# Substitutions in a minibinder against a Janibacter DUF4259 protein

A loop tryptophan, next to an aspartate, is the most distinctive residue of this site on the DUF4259 domain-containing protein from Janibacter. The surrounding surface is largely acidic, and the starting design, an 87-residue minibinder, met it with loops and strands.

Target sequence: MILDEVLSAVQDDWVAEVEIYSLCLEAMSEEAGHDPDPVDVRAAAIEVAAGGVEQGLLVAGDLTRSGFVAWDLSPQESVARLREAWLGAAHPDVDWGEVAWFDSTEAGDARAGQSTSHS

Starting binder: MRAVAEEIPHKGKNPDIRGVYLASVLDDDGRKIAEFKFFLKRDNTVRVLPGRKADKETPARPTPEEAEAIKAAIRAKFPGVKRIEVQ

Modelled complex:
């Protein structure tokens, strides 16, 4: 499951949206045997991120100079914000984590431990 | 084309990661055209993650030119680095 790979990655460091895109791209390329349409990869990445937030496994937020700061939003509001930002990217400049950064919740950490229990 | 690496705060949960950085790739006019996160690991290896580019609809891996600029910046900042893995 791609979400489990995101939960594993977040054990190393806070995860930006582009990292979720990269995981989806790798998985979809491997299954298809060729590079998938970027629009389909983005849609998959959005659903992985949204699913993680909706299930209470991930928290969306910003990376500030003092660290990760969760958005002061409900899970539903966070999902709406990340969909709008990811689908509506209009900025001419490039910023890492422009859509969102993600941390894990306690439940997300527990699920990550189950997925990687002996690796 | 050149790159500049700046340290950012990191979660610190994984003891094998010594630091986290953003590599900003600049064109000849100094405009940021791409940005990539990388980990400096305790064993002096670096892992460069896929990044953001001016085309925000297609975040992707570095081009060969971008990769060389990033590697040059990493080697300049960390002379002891043994290996740079670009994903």

All structures and outcomes described here were predicted by a model, and none was measured experimentally. Each candidate was built on the running best and compared with it. Substitutions always refer to the binder.

## K11E

The binder's loop residue Lys11 formed a salt bridge with the target's Asp103, hydrogen-bonded to Ser104, the Val10 backbone and, through its own backbone, Asp13, and packed against Asp13 and Trp14. Glutamate here was predicted to destabilize the complex severely. No reliable binding arrangement emerged, probably because a carboxylate among these aspartates turns attraction into repulsion.

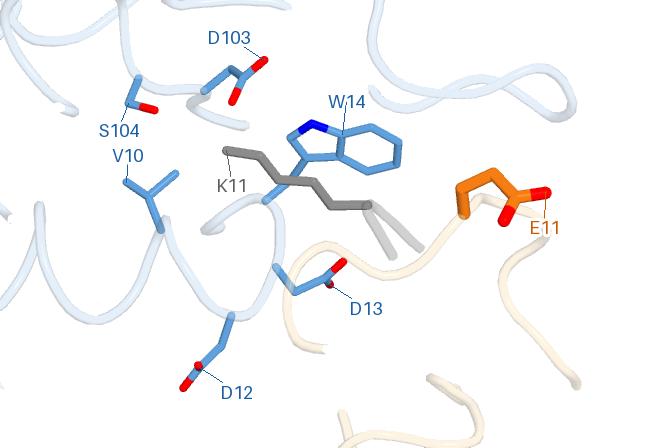
K11E laid onto the earlier pose near the target's Asp13, Trp14, Asp103 and Ser104, with the old side chain gray, the new one orange and target residues blue. Each close-up shows one of several predicted models, with close polar atoms joined by dashes; the text counts only contacts that most of the models share.

## P9M and K56N

Two binder loop residues changed: Pro9, which rested on the target's Arg65, and Lys56, which lay against its His91. The modelled interaction became far weaker. The binder could not be placed with confidence, and the two effects cannot be separated.

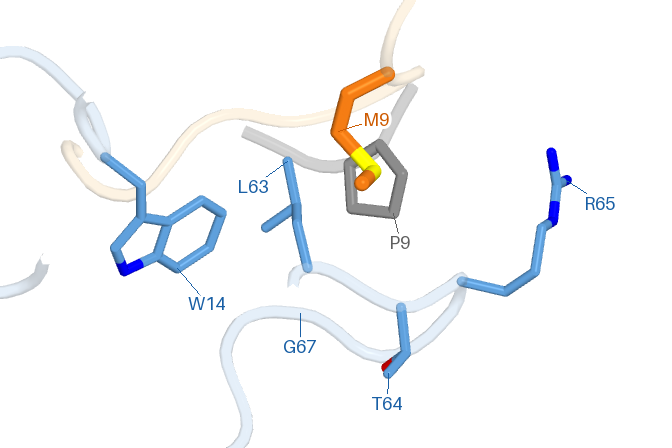
P9M with the target's Trp14, Leu63 and Arg65.

## E35K and P59A

Glu35, on the binder's third strand, packed on the target's Trp96 but sat close to the like-charged Asp95. Pro59, in a loop, had no consistent contact. This candidate outperformed the starting design in silico and became the running best.

Lys35 kept the packing, added a backbone hydrogen bond to Trp96 and formed a salt bridge with Asp95. Ala59 only grazed the target's Leu25, while the binder's Glu57 picked up contacts with Tyr21. Relief of the repulsion is the likeliest explanation, though neither substitution was tested alone.

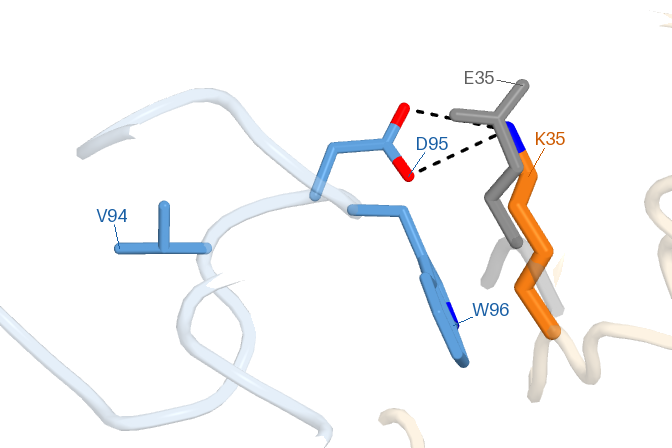
E35K beside the target's Val94, Asp95 and Trp96.

## P9V

In the running best, the binder's Pro9 packed on the target's Leu63 and Arg65. With valine alone substituted, the candidate was predicted to bind much more weakly.

Val9 lay against Trp14 and Leu63, and its neighbors gained some contacts, but the binder's Lys11 lost its hold on the target's Val10 and Asp13. Proline restricts the backbone and may have held the loop in the shape that seats this lysine.

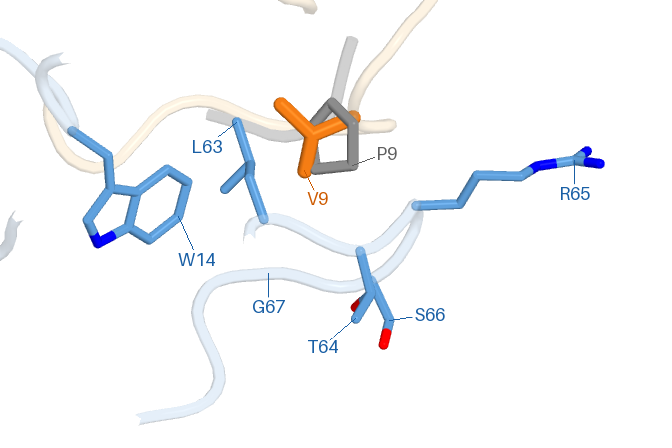
P9V among the target's Trp14, Leu63 and Arg65.

## N14F

From the same binder loop, Asn14 hydrogen-bonded to the target's Asp12. Its replacement by phenylalanine underperformed by a wide margin in silico.

The ring found no lasting partner. The binder's Lys11 also lost its bond to the target's Ser104, and Lys13 and Glu57 lost contacts with Gln11 and Tyr21. A phenyl group cannot replace an amide's hydrogen bond, and that loss seems to have unsettled the loop.

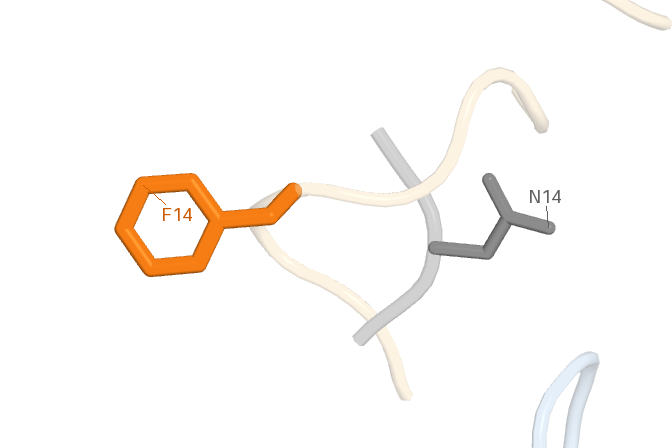
N14F with the old binder laid onto the new pose, where no target residue is near enough to be drawn.

## P9S, P50W and E57M

Among these binder loop residues, Pro9 packed on the target's Leu63 and Arg65, Pro50 brushed Ser22, Glu26 and Trp96, and Glu57 packed on Tyr21 and made a backbone hydrogen bond to it. Together the substitutions were predicted to destabilize the complex.

Ser9 stayed on Leu63 and hydrogen-bonded to the backbone of Thr64 and Arg65, Trp50 packed on Ser22 and Glu26, and Met57 kept only glancing contacts. Losing Pro9 is a plausible cause, but the others may have contributed.

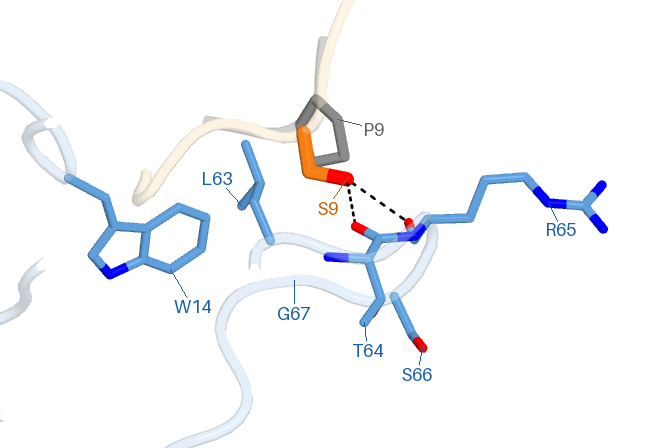
P9S near the target's Leu63, Thr64 and Arg65.

## K13F, K35F and K37P

The binder's Lys13 contacted the target's Gln11 and paired with Asp109, while Lys35 engaged Asp95 and Trp96. Lys37, also on the third strand, formed salt bridges with Asp13 and Glu19, hydrogen-bonded to the Trp14 backbone and packed on Trp96. Replacing them all left the modelled interaction far weaker.

No dependable complex was obtained. Removing so much positive charge opposite an acidic surface could explain this, as could a proline within a strand.

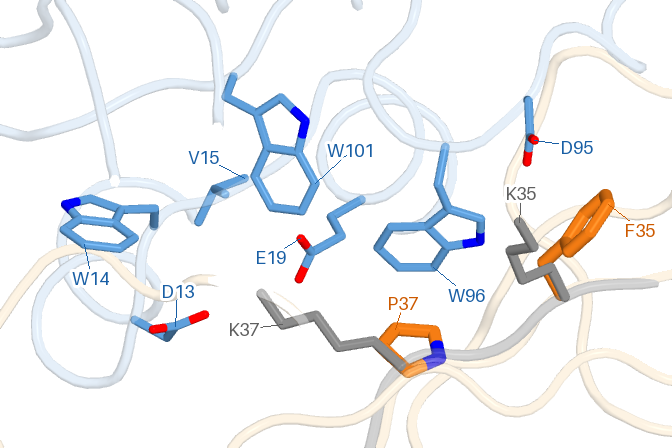
K37P and K35F laid onto the earlier pose, with the target's Asp13, Glu19, Asp95 and Trp96.

## I8L and K37N

The binder's loop residue Ile8 packed on the target's Leu63, and Lys37 held Asp13, Trp14, Glu19 and Trp96. Much weaker binding was predicted for this candidate.

Its placement was uncertain. Suspicion falls mainly on asparagine, which is too short and lacks the charge to bridge those carboxylates, although the milder I8L cannot be cleared.

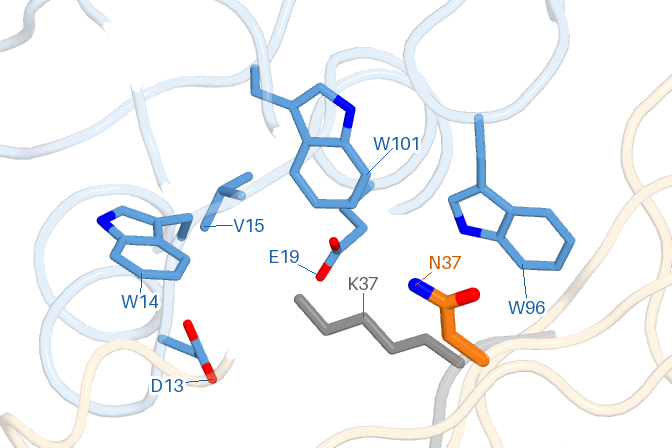
K37N with the target's Asp13, Trp14, Glu19 and Trp96.

## L22F

Leu22, on the binder's second strand, packed on the target's Trp96. Phenylalanine was predicted to stabilize the complex, and this candidate became the running best.

Phe22 reached both Trp96 and Trp101. Its broader, flat ring probably covered the tryptophans better, outweighing some packing lost elsewhere.

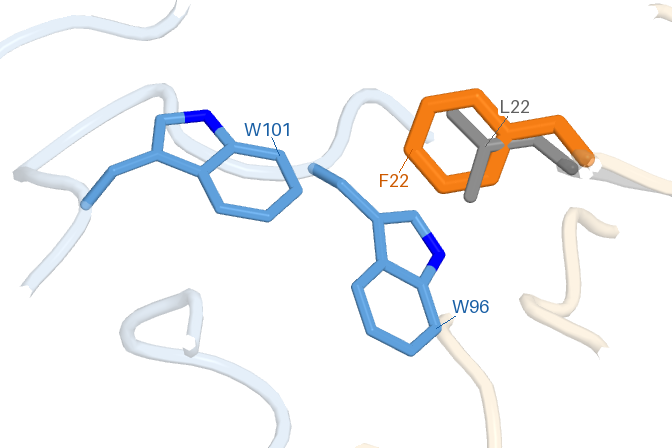
L22F against the target's Trp96 and Trp101.

## A34S, K37Y and P50L

The binder's Ala34, on the third strand, just reached the target's Val94, and Pro50 skimmed Ser22 and Trp96. Lys37 still paired with Asp13 and Glu19. In silico, the candidate greatly underperformed the running best.

Again the binder could not be positioned reliably. Tyrosine cannot make lysine's salt bridges, and every candidate lacking Lys37 had fared this way, though each carried other substitutions.

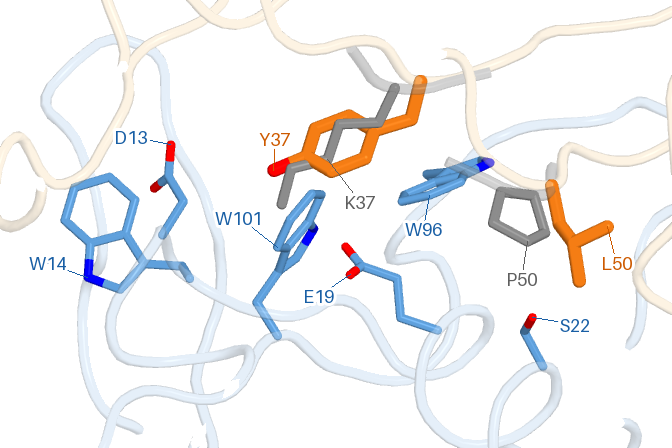
K37Y and P50L with the target's Asp13, Glu19, Ser22 and Trp96.

## E57P

By now the binder's Glu57 made only faint contact with the target's Pro38. Proline left the modelled interaction essentially unchanged and was not carried forward. Pro57 did pack on Pro38, but that small nonpolar contact apparently added little.

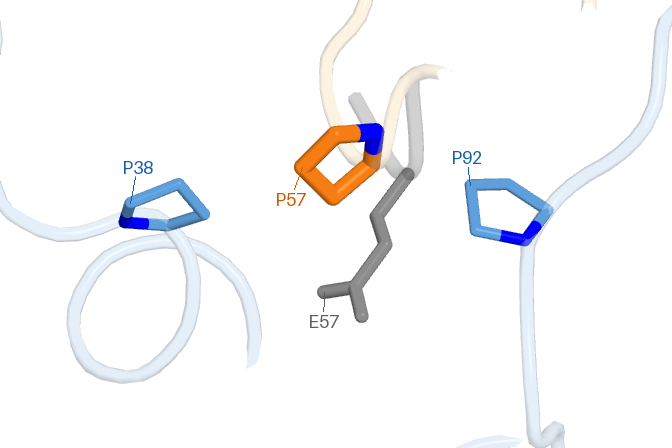
E57P near the target's Pro38 and Pro92.

## K35V and L49K

The binder's Lys35 engaged the target's Val94, Asp95 and Trp96, while Leu49, in a loop, grazed Glu19. The candidate was predicted to bind about as tightly as the running best, which stayed in place.

Val35 preserved the packing and the backbone bond to Trp96, the binder's Lys32 took over the salt bridge with Asp95, and Lys49 found no steady partner. The earlier gain may therefore have owed more to removing glutamate than to adding lysine.

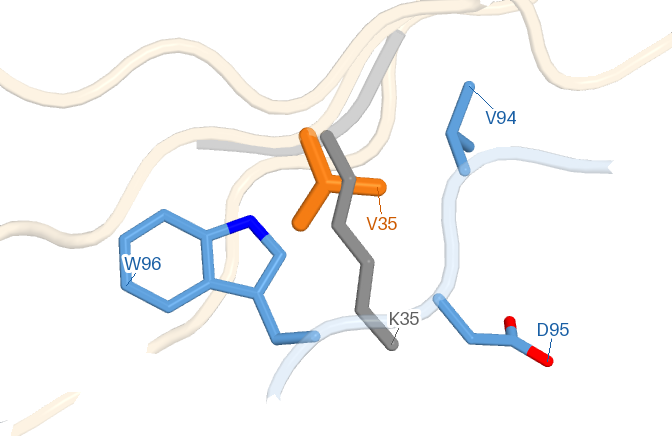
K35V beside the target's Val94, Asp95 and Trp96.

## K53G, E57P and P62A

In the binder's loop, Lys53 lightly touched the target's Val94, Glu57 skimmed Pro38, and Pro62 had no regular contact. The modelled interaction grew stronger, making this the running best.

Pro57 packed on both Pro38 and Asp93, Gly53 lay loosely near Val18 and Val94 through Trp96, and Ala62 stayed clear of the target. Since E57P alone had been neutral, the gain presumably needed one or both of the others. Glycine may have let the loop settle differently, but the contacts do not establish that.

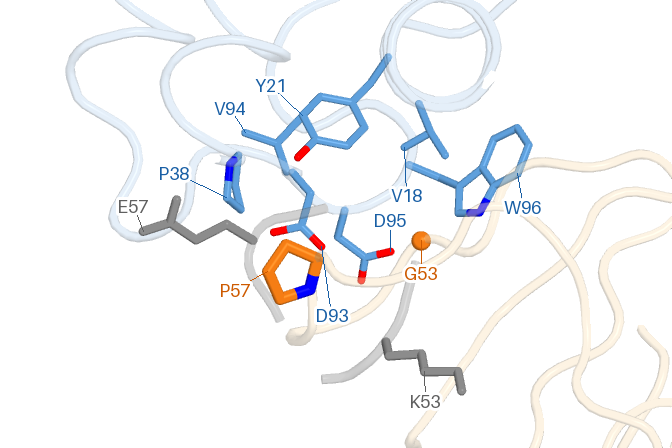
E57P and K53G with the target's Val18, Pro38, Asp93 and Val94.

## F22W

The binder's Phe22 packed on the target's Trp96 and Trp101. Enlarging it to tryptophan was predicted to weaken binding.

Trp22 touched the same pair, while the binder's Val20 came off the target's Asp13. The bulkier ring may have nudged the strand without reaching a new partner.

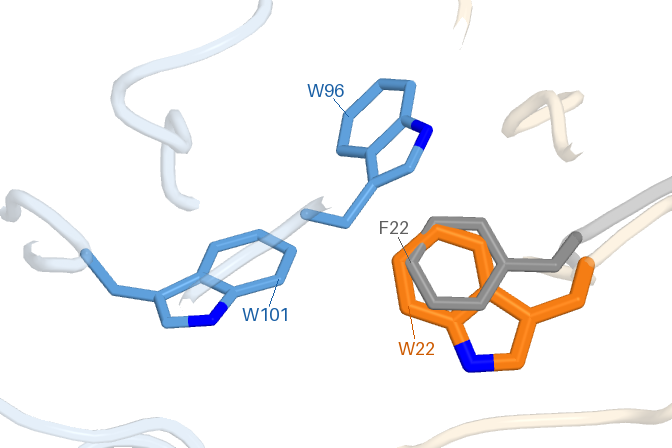
F22W against the target's Trp96 and Trp101.

## F22I, P50S and G53T

Binder Phe22 lay on the target's Trp96 and Trp101, Pro50 brushed Ser22, and Gly53 skirted Val18 and the Trp96 loop. This combination was predicted to destabilize the complex heavily.

Ile22 reached only Trp96. Ser50 hydrogen-bonded to Glu26 and Thr53 packed on Val18 and Asp95, but the binder's Lys11 lost its bond to the target's Ser104. Reduced coverage of the tryptophans and a less flexible loop could both have contributed.

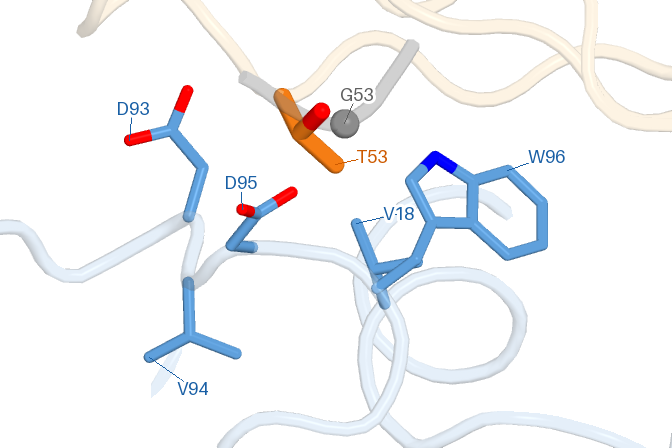
G53T near the target's Val18, Val94 and Asp95.

## P57R

The binder's Pro57 rested on the target's Pro38 and Asp93. Arginine underperformed it in silico.

Despite the nearby aspartate, Arg57 made no persistent contact. The long, flexible side chain apparently gave up proline's packing without finding a salt bridge.

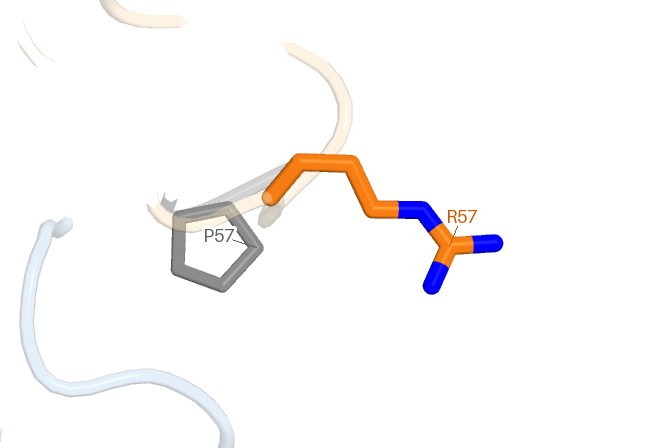
P57R with the old binder laid onto the new pose, where no target residue lies close enough to be drawn.

## What this target wants from a binder

The overall best design carried L22F, E35K, K53G, E57P, P59A and P62A. It was predicted to bind far more tightly than the starting design, with a confidently modelled interface.

Its sequence: MRAVAEEIPHKGKNPDIRGVYFASVLDDDGRKIAKFKFFLKRDNTVRVLPGRGADKPTAARATPEEAEAIKAAIRAKFPGVKRIEVQ

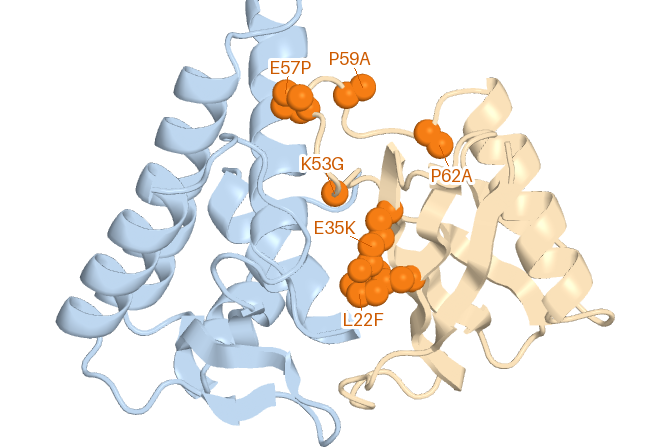
The whole final complex, with the target pale blue, the binder pale orange and side chains that differ from the start as orange spheres.

The predictions favor precisely placed positive charge. The binder's Lys11 paired with the target's Asp103, and Lys37 with Asp13 and Glu19, supported by Lys13 at Asp109, Lys32 at Asp95, Arg47 at Asp12 and Arg61 at Glu26. Around Lys11, they favor keeping Pro9, probably for loop shape, and Asn14 for its hydrogen bond to the target's Asp12.

Against the target's Trp96 and Trp101, phenylalanine at binder position 22 was preferred to both leucine and tryptophan. Position 35 appeared to accept lysine or valine, either of which packed on Trp96. Gly53 and Pro57 were favored as part of a combination with Ala62.

The predictions argue against acidic side chains facing the target's aspartates, against replacing Lys11 or Lys37, and against assuming that any added positive charge will help: neither Lys49 nor Arg57 found a partner.